# Nanobody design against a DUF4325 domain-containing protein

A glutamine on a target helix stood out at this site, with both CDR1 and CDR2 of the starting nanobody gathered around it. The target was a DUF4325 domain-containing protein from Gammaproteobacteria. All structures and effects on binding described here came from computation, and none was measured.

Target sequence (possibly one domain of the protein): MLKIKAFDLVGKNAISMQSGTKLNDAISTALLKGEVVEIDFSGVSLYASPFFNASVGILLKDISIDDLLERMKIINCNDIGISLLNTVIQNAISYYSGQNNITDTLNKHEG

Starting nanobody: QVQLVESGGGLVQPGGSLRLSCAASGITISTAIVGWYRQAPGKQRELVARSYSNGYTKYADSVKGRFTISRDNDKSTVYLQMNSLKPEDTAVYYCNILLWTSSSDSAYSSWGQGTQVTVSS

Structure prediction before any mutation:
């Protein structure tokens, strides 16, 4: 199990794409290999969608939601952060599914 | 403690309809992934339908156009409207909720006890 302290990577404010990329860099390889990762948000007080989009949402391109739910553990994240996390992940799922639908639409118009 | 209670199953003739309900207690479903799975005797549990909090839905090919998943977040309840039922829809139907919570160190996955659906003359 890989254990990551988000505060050590991003400080109090988990709000930017740049901070999201720092977390993603620390967790993505382990998650893609099938390892369990625990992310401890102790000390983080502010959250925004760009952070979760860049840290976690992008993973849905390559990891199924079922695998991510099994492998990614979140501790000490407040209610606002958890709500944003759940929303961002589901928007990412629909976004990457929509890429397939866009391809189907183009194929129909070409015919 | 999270509890899921499915209801609305029963015996129905081919071509009939049933509406399944799943009452969730101890959890808010407004940001959750919710779903229905089914398991026929001797078969693996399979996904039937999922509803995402942003309105996106996904259905198994075998039920597309016949089944509709919906939710009422205020009542913490998930529904499955099943129309044009076939004998092959006979199974135990399970409600499932997936989300991360602030009170847990892991992603949460919860299952109900199931409700039997039997499609037979």
């Amino acid at each position: 199990m890989l254990k990551i302290k988000a505060f050590d990577l991003v400080g109090k404010n988990a709000i930017s794409m740049q901070s999201g990329t720092k977390l993603n860099d620390a967790i993505s390889t382990a998650l893609l290999k099938g390892e369990v990762v625990e992310i401890d948000f102790s000390g983080v007080s502010l959250y925004a969608s760009p952070f979760f989009n860049a840290s976690v949402g992008i993973l849905l391109k390559d990891i199924s939601i079922d695998d991510l739910l099994e492998r990614m553990k979140i501790i000490n994240c407040n209610d606002i952060g958890i709500s944003l996390l759940n929303t961002v992940i589901q928007n990412a799922i629909s976004y990457y599914s929509g890429q397939n639908n866009i391809t189907d639409t183009l194929n129909k118009h070409e015919g | 403690q999270v509890q899921l209670v499915e209801s609305g199953g029963g015996l129905v003739q081919p071509g009939g309809s049933l509406r399944l309900s799943c009452a969730a207690s101890g959890i808010t479903i407004s940001t959750a992934i919710v779903g229905w799975y089914r398991q026929a005797p001797g078969k693996q549990r399979e996904l039937v339908a999922r509803s995402y909090s942003n309105g996106y839905t996904k259905y198994a090919d075998s039920v597309k156009g016949r089944f509709t998943i919906s939710r009422d977040n205020d009542k913490s309840t998930v529904y499955l409207q099943m129309n044009s039922l076939k004998p092959e829809d006979t199974a135990v139907y399970y409600c499932n909720i997936l989300l991360w919570t602030s009170s847990s160190d892991s992603a949460y996955s919860s299952w109900g006890q199931g409700t039997q659906v039997t499609v037979s003359s």

Numbering is sequential along each chain and follows no antibody scheme. The glutamine, target Q90, hydrogen-bonded with binder T31, S53 and N54 and lay against binder I33 and Y52. Binder R50 formed a salt bridge with target D66, while W100 in CDR3 sat among hydrophobic target residues, including L69, M72 and L85. Each variant was made from the baseline, the best design so far, and compared with it.

## 1. S104V

S104V in CDR3 left predicted affinity about the same, and the starting design remained the baseline. The serine had grazed target I74, and the valine only brushed target I75, probably too little contact for added hydrophobicity to matter.

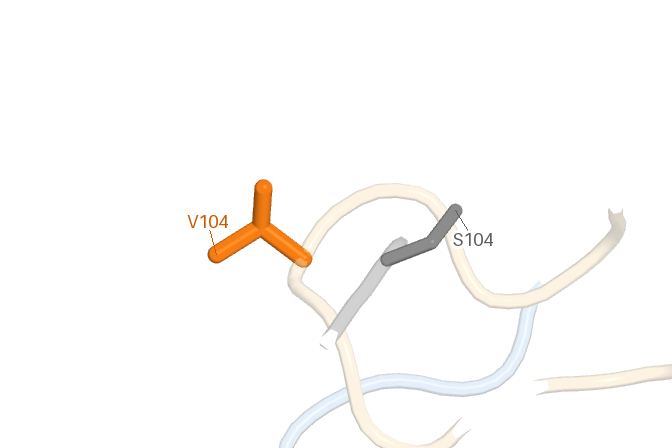
S104V, with the old side chain gray and the new one orange; target residues, blue in other close-ups, were too distant to draw. Only one of the repeated predictions is pictured each time, with dashes for its possible hydrogen bonds; a bond that most other predictions lack is treated as absent in the text.

## 2. I33Q

With I33Q in CDR1, the design ranked far lower and was dropped. The isoleucine had rested against target I65 and Q90. The variant could not be placed reliably on the target, so its contacts were unknown, but a polar amide plausibly suited the surface around I65 poorly.

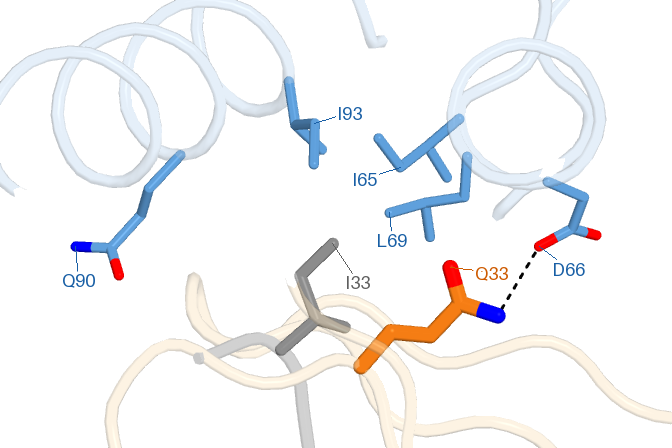
I33Q with target I65, D66, L69, Q90 and I93.

## 3. I33L/S53H

Combining I33L in CDR1 with S53H in CDR2 made the modelled interface deteriorate sharply, and neither change was kept. L33 still met target Q90 but lost I65. H53 reached target T87 and retained the backbone hydrogen bond to Q90, without the serine's side-chain bond. The nanobody also shifted, breaking the R50 salt bridge to target D66 and the N54 bonds to target N91 and S94. Either change could have displaced it.

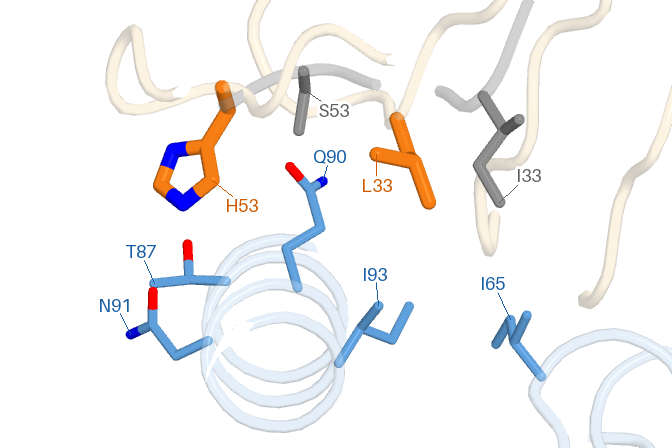
I33L/S53H with target I65, T87, Q90, N91 and I93.

## 4. T101R/S106G

Predicted affinity rose with T101R/S106G in CDR3, and this variant became the baseline. R101, like the threonine, only skimmed target I82. S106 had leaned on target K73, whereas the glycine made light contact with K73 and I74. These contacts did not explain the gain, and neither change could be credited alone.

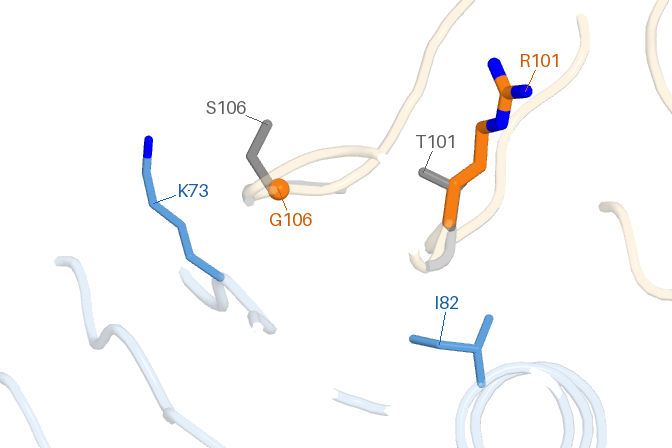
T101R/S106G with target K73 and I82.

## 5. S53L/R101V

S53L/R101V, spanning CDR2 and CDR3, was predicted to weaken binding and was discarded. L53 lay against target T87 and Q90 and kept its backbone bond, but had no hydroxyl to offer Q90. Binder Y52 also lost its packing against that glutamine. Position 101 stayed marginal, near target I74 and I82, so the disturbance around Q90 seemed the likelier cause.

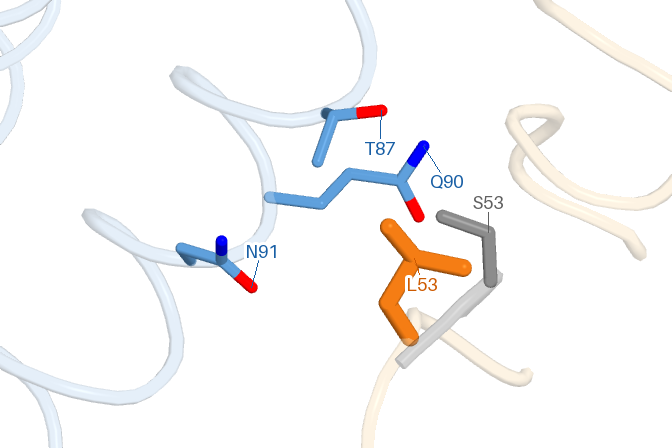
S53L with target T87, Q90 and N91.

## 6. Y56H/A107F

Y56H in CDR2 together with A107F in CDR3 ranked far lower, leaving the baseline in place. Y56 had covered target I93, S94 and S97 and hydrogen-bonded to S97, while A107 had contacted target L69. No dependable model of the complex emerged. Histidine may have been too short, or phenylalanine too bulky.

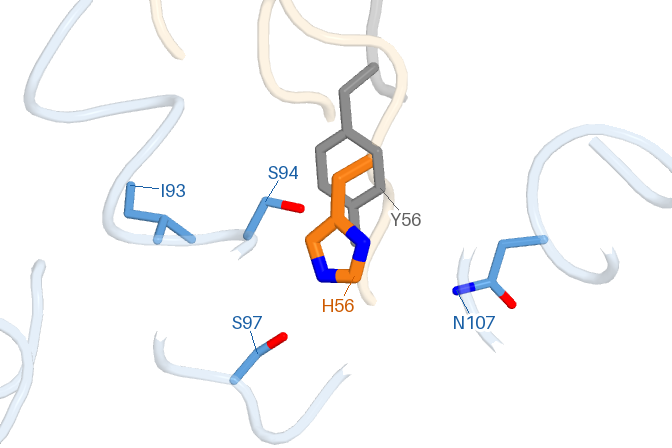
Y56H with target I93, S94, S97 and N107.

## 7. I33T/R101K

Predicted affinity fell steeply with I33T/R101K, and the pair was rejected. The binding position was too uncertain to read new contacts. Lysine preserved the charge at a position that hardly met target I82, whereas threonine put a smaller, more polar group where isoleucine had met target I65 and Q90. As with I33Q, lost hydrophobic contact was a plausible cause.

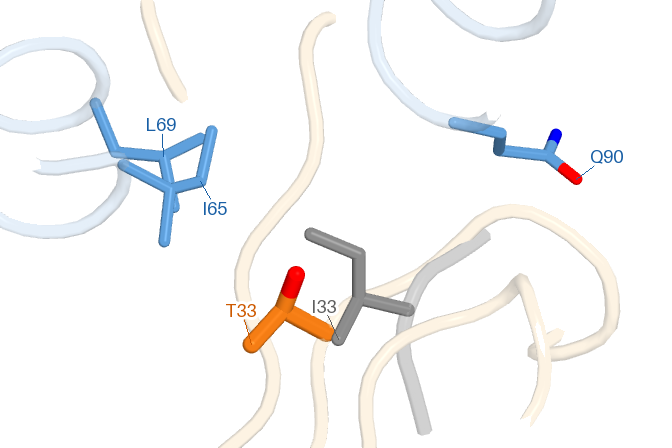
I33T with target I65, L69 and Q90.

## 8. W100V

The modelled interface improved with W100V in CDR3, which was carried forward. The tryptophan had spread across target I65, L68, L69, M72, I74, L85, N86 and I89 and hydrogen-bonded to the M72 backbone. Valine kept only the contacts with L85 and N86, including the backbone bond to N86.

Meanwhile, binder S102 settled against target C77 and gained hydrogen bonds to the backbone of N76 and C77. The smaller residue may have let the loop resettle in a way that outweighed the lost packing.

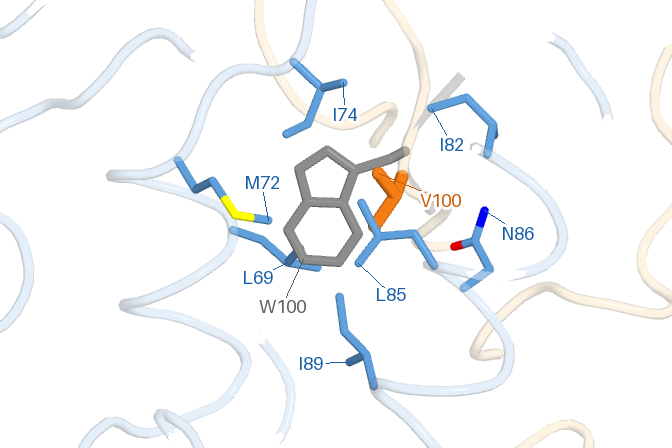
W100V with target L69, M72, I74, I82, L85, N86 and I89.

## 9. L98A/V100W

L98A/V100W in CDR3 was predicted to strengthen binding and became the baseline. A98 still contacted target L69, as the leucine had. The restored tryptophan again covered the hydrophobic patch and bonded to the backbone of target M72. Binder S102 kept its new bonds but lost contact with target I82, and binder S104 lost a backbone bond to target K73.

This design differed from variant 4 only by L98A and had now outranked its successor. Alanine therefore appeared to suit W100 better than leucine did, perhaps by leaving more room.

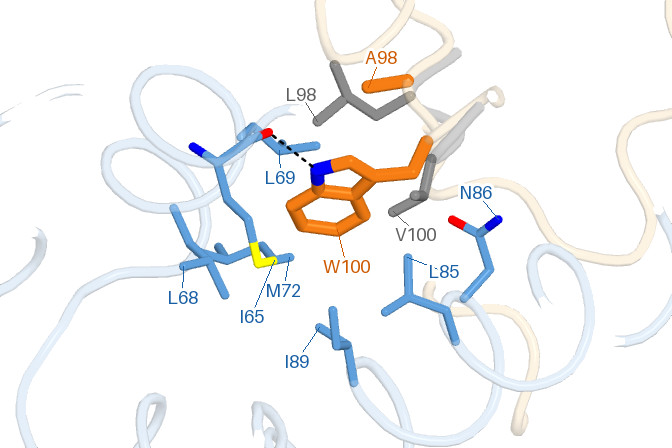
L98A/V100W with target I65, L68, L69, M72, L85, N86 and I89.

## 10. Y52G/S102H

Pairing Y52G in CDR2 with S102H in CDR3 sent predicted affinity far down, so the baseline stood. Glycine removed the ring that had lain on target Q90 and I93. H102 traded the bonds to the backbone of target N76 and C77 for a bond to D79 and contact with I82. Binder N54 and Y56 also lost hydrogen bonds. New contacts, such as a backbone bond from binder A32 to target Q90, apparently did not compensate.

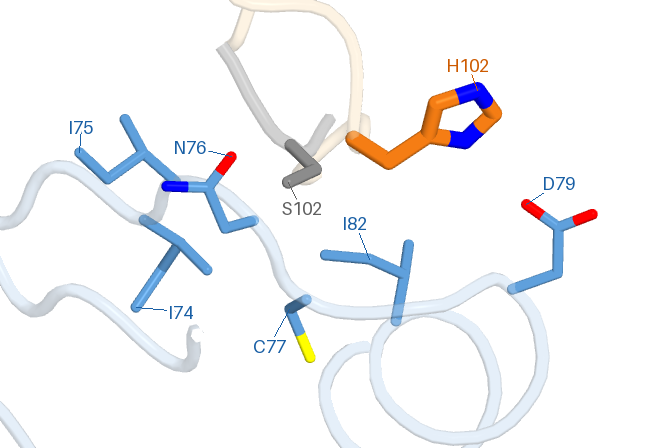
S102H with target I74, I75, N76, C77, D79 and I82.

## 11. T31S

T31S in CDR1 ranked about level with the baseline and was not adopted. Both residues hydrogen-bonded to target Q90 through their backbone, which probably made the threonine's methyl group dispensable.

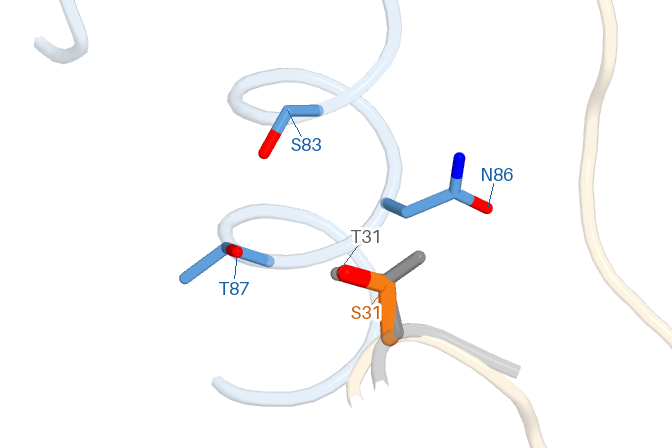
T31S with target S83, N86 and T87.

## 12. I33L/W100L

The modelled interface deteriorated with I33L/W100L, and the variant was set aside. L33 held target I65 but lost Q90. L100 retained target L69, M72, L85 and I89 and the backbone bond to N86, but covered less of the patch and lacked the indole NH that bonded to M72. Both positions lost contacts, so either could have contributed.

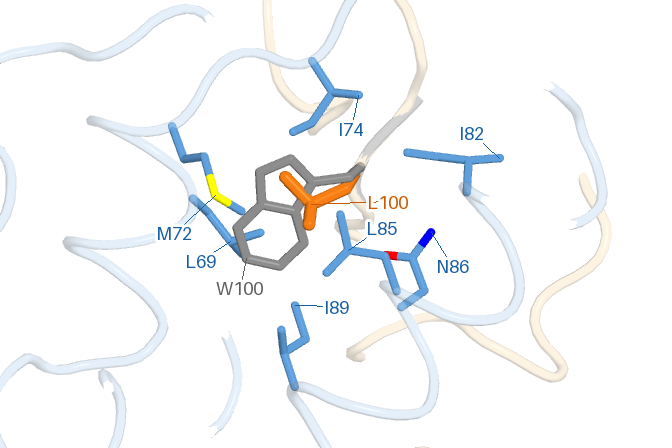
W100L with target L69, M72, I74, I82, L85, N86 and I89.

## 13. R101P/G106R

R101P/G106R in CDR3 ranked far lower and was not retained. P101 remained at the fringe of target I74 and I82, and R106 found no lasting partner where glycine had brushed target K73. Binder S102, however, left the backbone of target N76 and C77 for D79 and I82. Adding proline and removing glycine both restrict a backbone, so an altered loop shape may have been responsible.

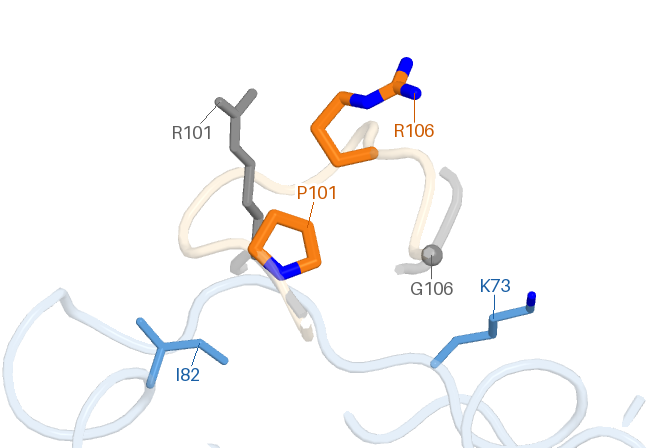
R101P/G106R with target K73 and I82.

## 14. N54F/S103V

N54F in CDR2 with S103V in CDR3 was predicted to weaken binding greatly, and the baseline was unchanged. Phenylalanine lay against target T87 and N91 but could not replace the asparagine's hydrogen bonds to N91, S94 and the Q90 backbone. V103 lost the serine's backbone pairing with target I74, and binder S102 again switched from target N76 and C77 to D79. Nonpolar contact seemed a poor exchange for these bonds.

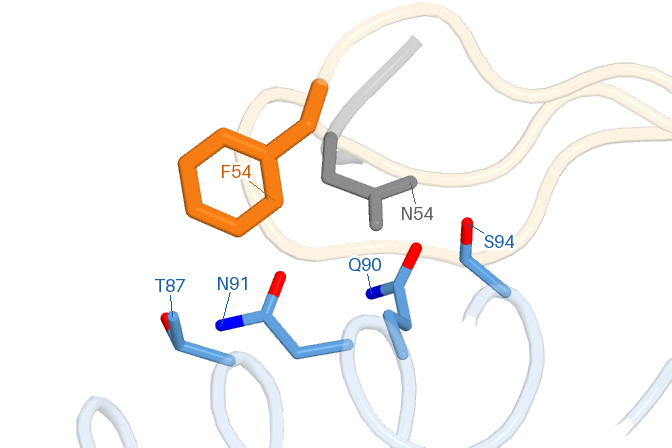
N54F with target T87, Q90, N91 and S94.

## 15. Y56L/R101W

Predicted affinity fell sharply with Y56L/R101W, which was also dropped. No trustworthy arrangement of the complex was obtained. Leucine lacked the ring and hydroxyl that Y56 had presented to target I93, S94 and S97, though a bulky tryptophan near target I74 and I82 might also have interfered.

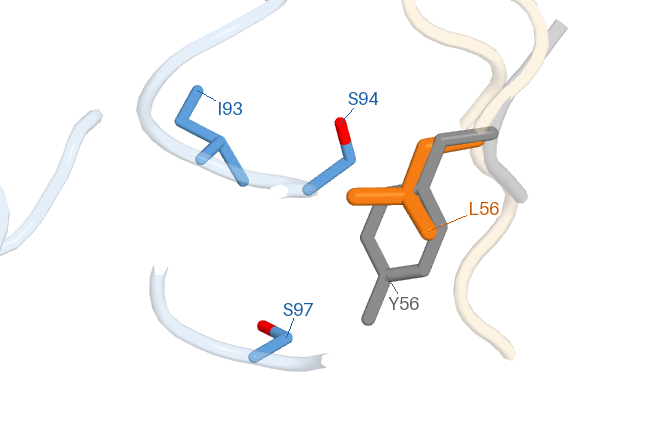
Y56L, laid onto the earlier design's pose, with target I93, S94 and S97.

## 16. I33L

On its own, I33L ranked lower, and isoleucine stayed. Leucine kept target I65 but lost Q90, while binder N54 lost its bond to the target Q90 backbone and binder Y56 its bond to target S97. Side-chain shape thus seemed to matter as well as hydrophobicity. The larger drop in variant 3 suggested an added cost from S53H, whereas the comparable drop in variant 12 left any cost of W100L unresolved.

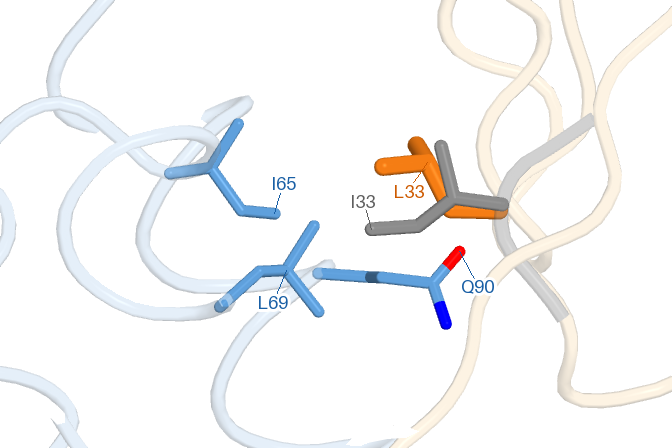
I33L with target I65, L69 and Q90.

## 17. S104P

S104P in CDR3 made no appreciable difference to predicted affinity and was not carried forward. The serine had lightly touched target E38, K73 and I75, and proline sat more firmly on I75. Together with S104V, this suggested a tolerant position at the rim.

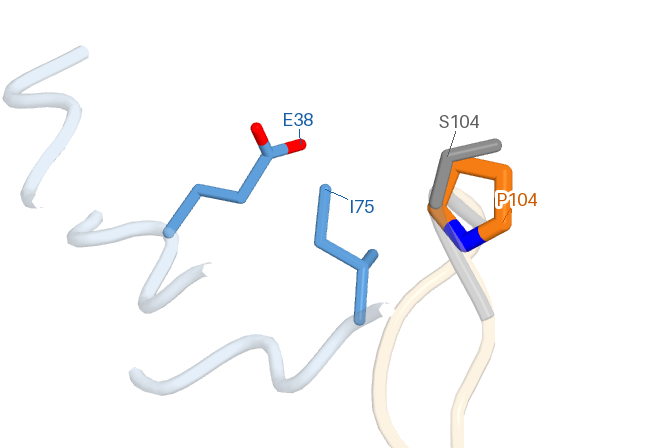
S104P with target E38 and I75.

## The final design

Variant 9 was the best overall. It carried L98A/T101R/S106G, ranked far higher than the start and had a confidently predicted interface.

Final nanobody: QVQLVESGGGLVQPGGSLRLSCAASGITISTAIVGWYRQAPGKQRELVARSYSNGYTKYADSVKGRFTISRDNDKSTVYLQMNSLKPEDTAVYYCNIALWRSSSDGAYSSWGQGTQVTVSS

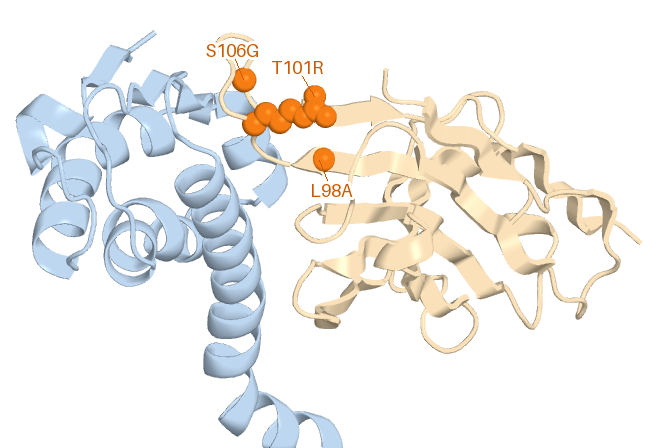
The final complex, with the target pale blue, the binder pale orange and side chains that differ from the start as orange spheres.

## What this target wants from a binder

Around target Q90, the predictions favored isoleucine at binder position 33, small hydrogen-bonding residues at 53 and 54, and tyrosines at 52 and 56 along the helix. Of these, only position 33 was changed alone. Binder R50 paired with target D66 but was never varied.

On the hydrophobic patch around target L69, M72 and L85, they favored binder W100 with a small residue at 98, although valine ranked above tryptophan when 98 was leucine. In the best model, binder S102 and S103 hydrogen-bonded to the target backbone at I74, N76 and C77. Binder R101 and G106 were favored as a pair despite little contact, while positions 31 and 104 tolerated the changes tried.

The predictions argued against polar or differently branched residues at binder position 33. With less certainty, since the changes came in pairs, they also disfavored bulky groups at 53 or 54, replacing either tyrosine, and CDR3 changes that drew S102 away from the target backbone.